Mutating a nanobody against a YdhG-like protein

The starting design is a 121-residue nanobody that sits against a helical, largely acidic surface of its target, a YdhG-like domain-containing protein from Actinomycetes. Every structure here is predicted, and every binding outcome is inferred from those models rather than measured.

Target sequence: MITRPHQIDIWLDQLPPERRVEAEELAGQVRAAVDASPELDEAIKWNRLTFTAGGNWHHWVCAVSVTKRACSLLFHKGVLLDDAKSLLEGDGRYLRGMSFARAHDEPGAVAAMVRQAVDRQNDMLPD

Starting nanobody: EVQLVESGGGLVKPGGSLRLSCAASGFTVSSYTMAWFRQAPGKEREFVSAIFVGGSTTYVDSVKGRFTISRDNAKNSLYLQMNSLRAEDTAVYYCAAFRRSSGGYGYDYYWGQGTLVTVSS

Predicted structure:
């Protein structure tokens, strides 16, 4: 009946057990930050649990990225976010990420960044 | 000193119930993400359930509707209520807490010693 949650559950079941707890905590932080206002779409894209608004996967909002040893929350437009607690890392033009440990330590800041990322989903850097 | 001590395991028939307990000392259970994992003989450890600092919970799909994770802040304890038990639930169950490592950057999990649950006719 609902295939999207099943696909996410399959992806979660493939993770190392500690990484699964971390991924579920990050996903929960994202969902709670917006509290369905707006409702975010969730899908496995590029082997990540990816969140977007308005079905716009080209400008996805954030994603939970998992390797064998680490779990991170990535922001597609992370360079645009107000990062008062200096949680984000990365040197790409747009993409930034933070470790699970930093997100776990600063849930309020993560929630604020998720809300910003939704608000700025279609924003671009000037030329 | 941080310790996690599981109890409540045992032998139970299919369809039965058990309640696992995890007594924590050295930290406050409500301040950390707490989880249950299990490891069946000859298999890798797998996730069962977690309760997060804000109180939300999650479960592996195979136990949804049968298992309930909870905590009691006054007793500083984590629980797993297991109903409608099946043979495939046979495993050693581990209580775990996520915590940042003291004195450095990084994090670790504190693990209990485990309690054995056997579901058999």

Numbering is sequential along each chain, not by an antibody scheme. Residues belong to the nanobody unless marked as the target's.

The framework covers target P17, E18, R20 and V21 with F37, F47 and W111, while R45 and K64 form salt bridges to target E18 and D9, respectively. From the CDR1 and CDR2 loops, T33 hydrogen-bonds to target E25, T58 to target E24, and F52 lies against both glutamates. In CDR3, F98, R100 and Y107 reach a second patch, target F100, A101, H104 and D105. Y107 and Y109 also hydrogen-bond to target E22.

1. F98W is predicted to impair binding severely. F98 rests against target F100 and H104, and with tryptophan the complex cannot be modelled reliably. The larger ring probably does not fit. The starting design remains the current lead.

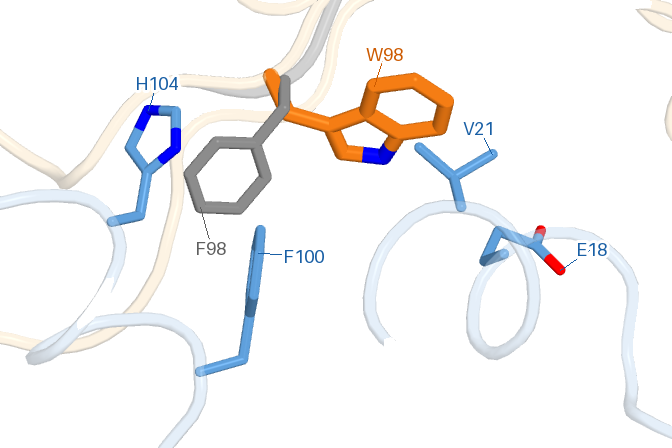
F98W overlaid on the earlier pose, with the old side chain gray, the new one orange and target E18, V21, F100 and H104 blue. Here and below, any dashes link polar atoms that lie close in one sampled model; the description keeps to bonds found in a majority of the models.

2. Y59T+R100Y+Y107F+Y109D gives a large predicted loss. It removes the charge that pairs with target D105 and both tyrosine hydroxyls near target E22, and puts a carboxylate beside target E18. Any of these could matter, but no dependable structure emerges to distinguish them.

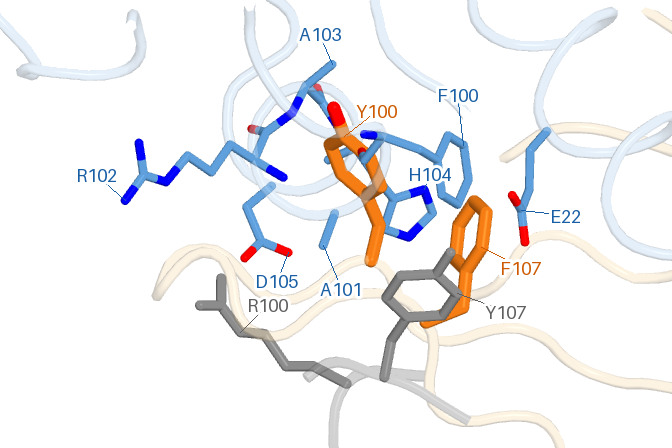
Y107F and R100Y overlaid near target E22, F100, A101 and D105.

3. With F98L, predicted binding is stronger. Leucine keeps the contact with target F100 but gives up target H104. Y107 now meets that histidine and hydrogen-bonds to target D105 instead of E22, so the smaller residue may let the loop settle better. R45 loses its salt bridge and R100 its packing against target D105, yet this variant becomes the current lead.

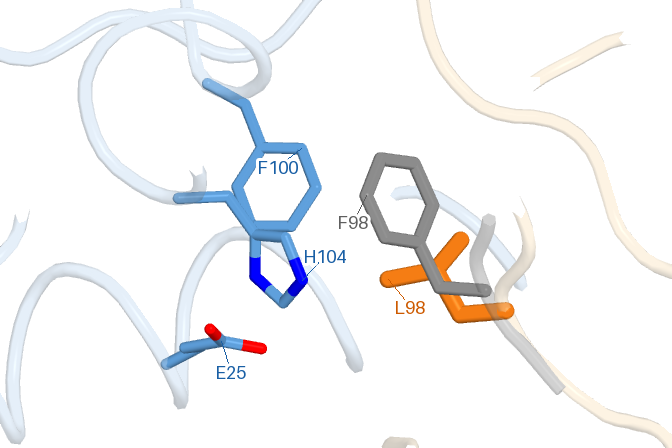
F98L beside target E25, F100 and H104.

4. S30G+R99L is predicted to improve binding. Neither position has a consistent target contact before or after. Elsewhere, the K64 salt bridge and a Y59 backbone hydrogen bond to target R20 disappear, so the contacts do not explain the gain. Both mutations are carried forward.

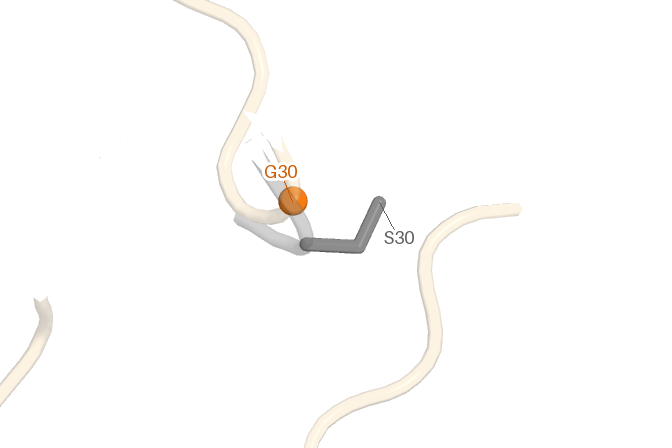
S30G, with no target residue close enough to draw.

5. F52D+Y59K+R100W+Y109I makes the modelled interaction much weaker, leaving the nanobody's placement uncertain. Aspartate replaces a ring lying against target E24 and E25, which likely causes repulsion. The side chains that bond to target D105 and the target E18 backbone are also gone.

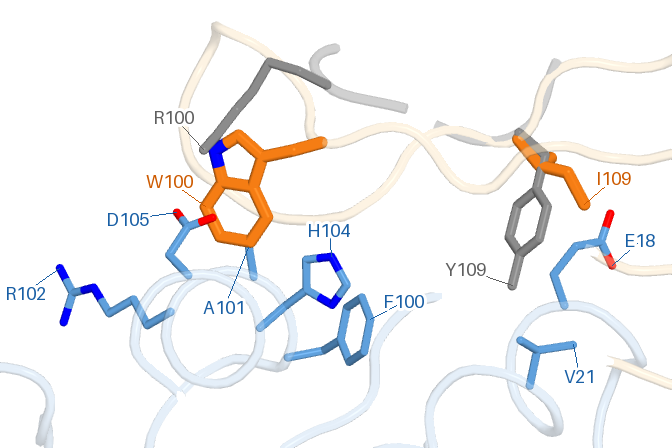
R100W and Y109I overlaid near target E18, V21 and D105.

6. Predicted binding is far weaker with T58S+L98V+Y107F+Y109Q, and no reliable complex is found. Each mutation trims an interface side chain, and F107 lacks the hydroxyl that could bond to target D105. The losses may add up, though none is isolated.

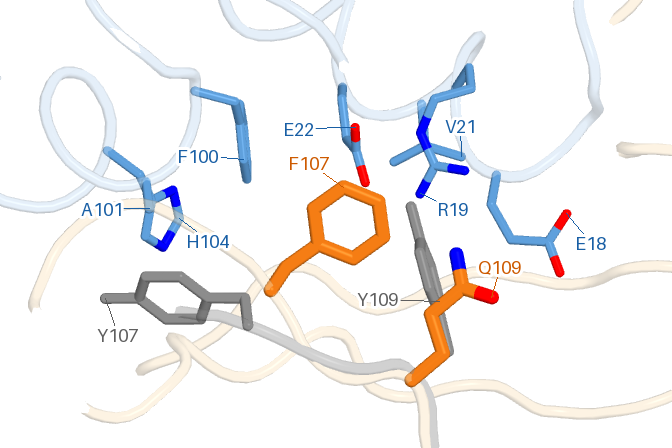
Y107F and Y109Q overlaid near target E18, E22, A101 and H104.

7. Y32H+G54N+Y105S+D108E brings a predicted gain. Position 105 only grazes target A101, as either tyrosine or serine, and the other three make no lasting target contact. The contacts offer no explanation, and no single mutation can be credited. All four join the current lead.

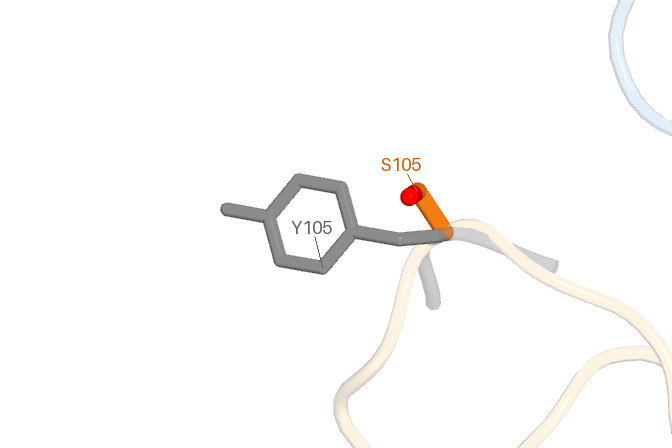
Y105S, with no target residue within drawing range.

8. Y59Q+L98I+S105W+G106Y is predicted to impair binding greatly. Where leucine sat against target F100, isoleucine only brushes target V21 and F100, perhaps because it branches nearer the backbone. Positions 105 and 106 lose their light touch on target A101, and F47 leaves target P17, so the blame may be shared.

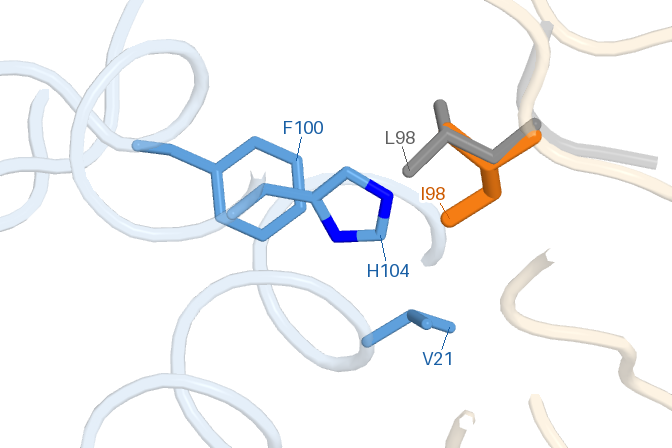
L98I beside target V21, F100 and H104.

9. A large predicted loss follows A35V+F52M+L98T+R100Y. These mutations remove the ring against target E24 and E25, put a polar group by target F100 and break the salt bridge to target D105. Valine might also crowd target V21, but the new arrangement is too uncertain to tell.

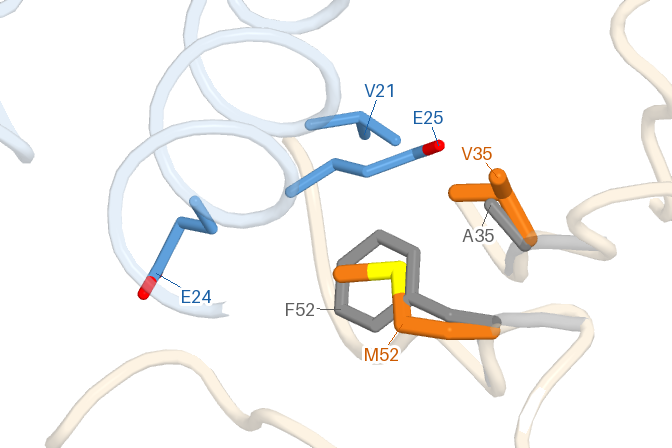
F52M and A35V overlaid near target V21, E24 and E25.

10. Y109K makes predicted binding much weaker. Tyrosine lies along target E18 and hydrogen-bonds to its backbone, whereas the lysine variant has no well-defined placement. A positive charge apparently cannot substitute for that ring and hydroxyl, even on an acidic surface.

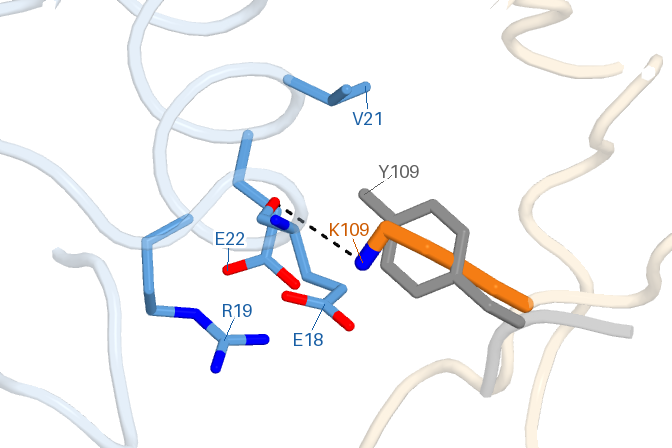
Y109K beside target E18, R19, V21 and E22.

11. With T33K, the modelled interaction gets far weaker. Threonine hydrogen-bonds to target E25. Lysine could in principle pair with that glutamate, but no trustworthy complex results, suggesting that the site has little room for a long side chain.

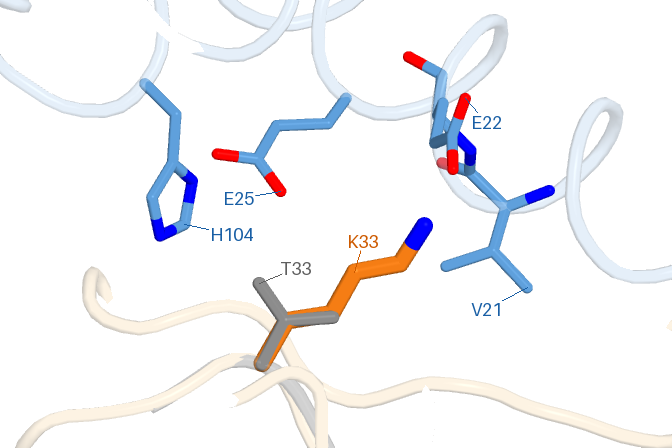
T33K overlaid near target V21, E22, E25 and H104.

12. S105W leaves predicted binding essentially unchanged. Serine only skims target A101 and tryptophan makes no consistent contact, so the position seems tolerant of bulk. This points to the other mutations, or their combination with it, as the problem in trial 8. The current lead keeps serine.

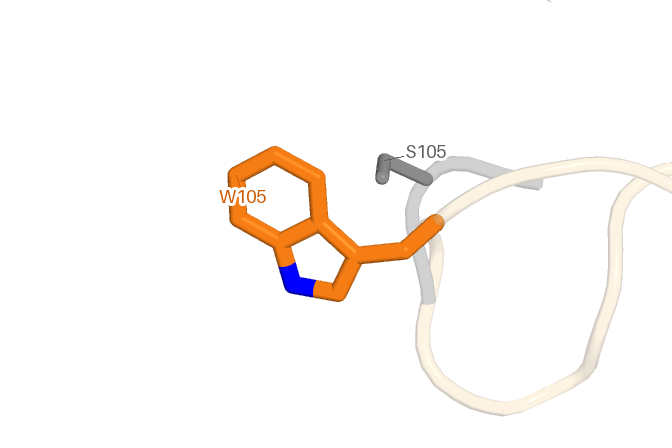
S105W, with no target residue near enough to show.

13. N54G+Y107P is predicted to impair binding. Position 54 still has no stable target contact. Proline touches target F100, A101 and H104 but loses tyrosine's packing and hydrogen bond with target D105, a plausible cause. Y59 and D61 gain backbone hydrogen bonds to target R20 and D13, respectively, although D61 also brings its negative charge near that aspartate.

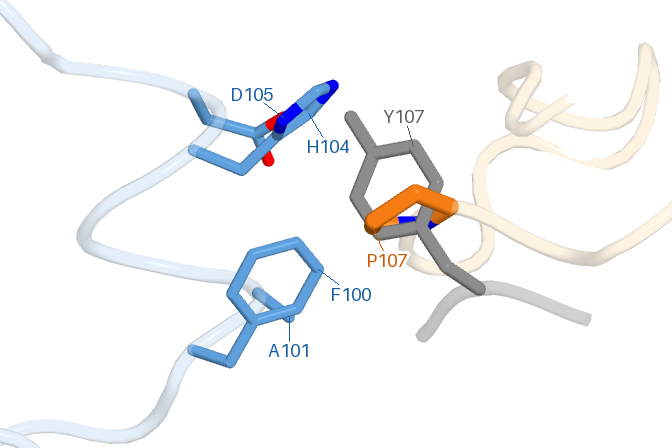
Y107P beside target F100, A101, H104 and D105.

14. T33Y+T58V+L98D+Y107N produces a large predicted loss, with no convincing binding geometry. Both threonines that hydrogen-bond to target E24 and E25 are replaced, as is the ring against target H104. A charged aspartate beside hydrophobic target F100 is probably costly too.

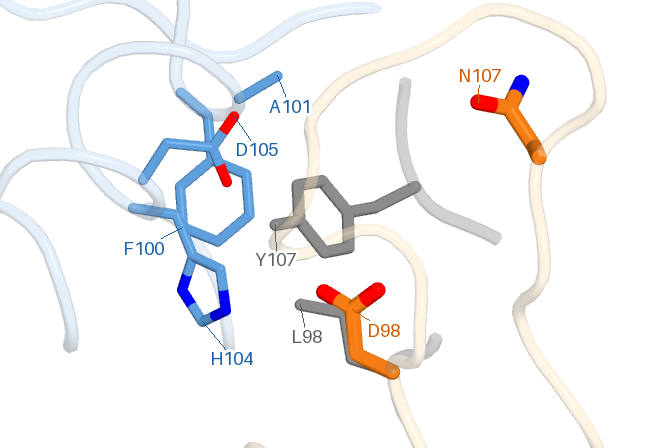
Y107N and L98D overlaid near target F100, A101, H104 and D105.

15. For A50L+F52N+T58Y+L98F, predicted binding is much weaker. Side chains grow against target V21, E24 and F100, the F52 ring is lost, and the mutation from trial 3 is reversed. Crowding is plausible, though the new contacts cannot be established.

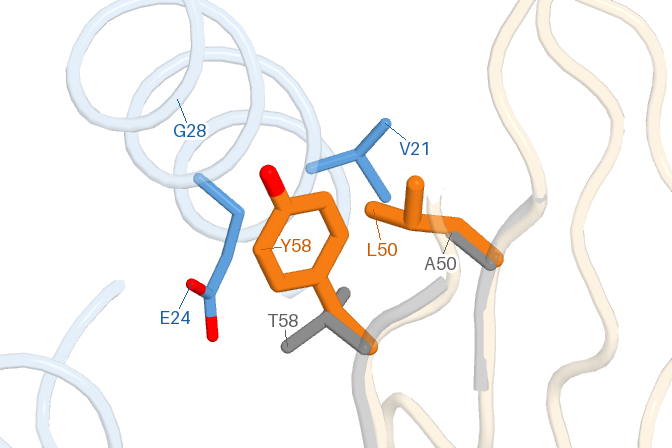
T58Y and A50L beside target V21, E24 and G28.

16. T33Y+G106I sharply weakens the modelled interaction, and the docking becomes uncertain. Bulky residues replace small ones next to target E25 and A101. This agrees with a tight space at position 33, but losing glycine's flexibility could also distort CDR3.

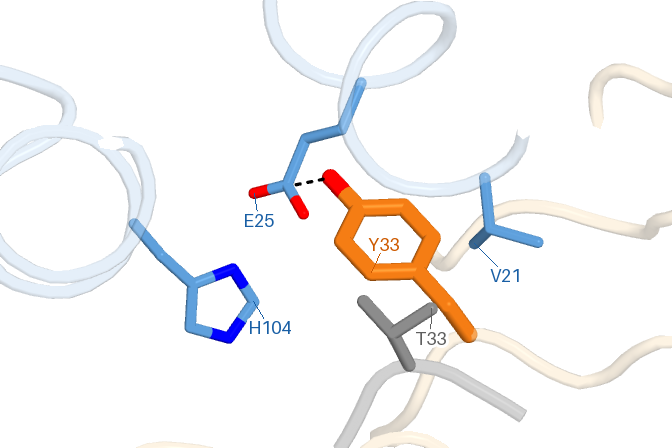
T33Y beside target V21, E25 and H104.

17. T58D+L98F+G106L+Y107R is predicted to impair binding heavily. Aspartate would face target E24 with a like charge, and phenylalanine returns where leucine did better. Arginine might pair with target D105 in place of tyrosine's hydrogen bond, but no reliable model supports this.

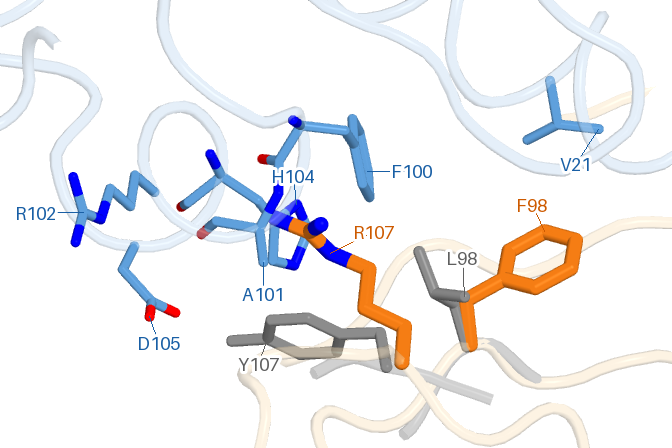
Y107R and L98F overlaid near target F100, A101, H104 and D105.

18. T33S+F52N+S105M+Y107N leads to a steep predicted loss and an unresolved interface. Serine retains a hydroxyl for target E25, and position 105 has tolerated bulk. The likelier causes are therefore the lost rings, one against target E24 and E25 and the other against target A101, H104 and D105.

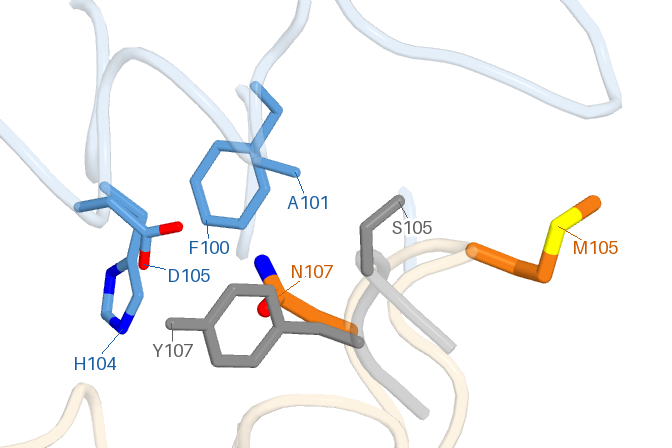
Y107N and S105M beside target F100, A101, H104 and D105.

The best design comes from trial 7 and carries S30G+Y32H+G54N+F98L+R99L+Y105S+D108E. Its predicted binding is far stronger than the starting design's, and its interface is modelled with confidence.

Final nanobody: EVQLVESGGGLVKPGGSLRLSCAASGFTVGSHTMAWFRQAPGKEREFVSAIFVNGSTTYVDSVKGRFTISRDNAKNSLYLQMNSLRAEDTAVYYCAALLRSSGGSGYEYYWGQGTLVTVSS

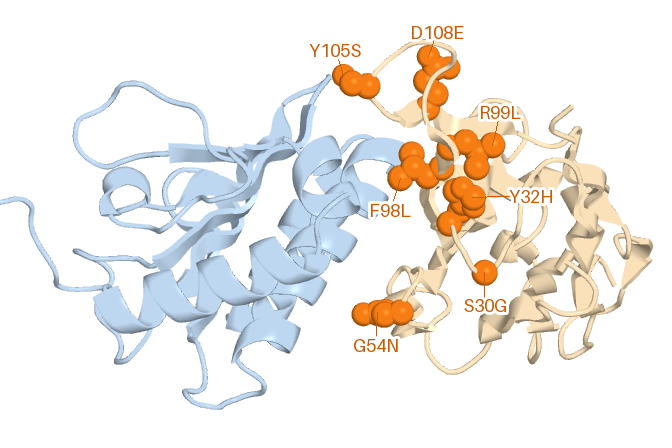
The final complex, with the target pale blue, the nanobody pale orange and side chains that differ from the start as orange spheres.

Against this target, the predictions favor aromatic packing and well-placed hydroxyls. F37, F47, W111 and the small A50 cover the patch from target P17 to V21, and R45 again pairs with target E18 in the final model. T33 and T58 supply compact hydrogen-bonding groups for target E25 and E24, with F52 alongside. In CDR3, the favored set is leucine at 98 against target F100, arginine at 100 and tyrosine at 107 for target D105, and tyrosine at 109 along target E18. Single mutations support the choices at 33, 98 and 109, while the rest depend on contacts or combined mutations.

The predictions also reward some loop changes outside the direct contacts. They argue against large aromatics at 98, against lysine at 33 or 109 despite the target's acidity, and, less directly, against placing acids opposite its glutamates or replacing several contact residues at once.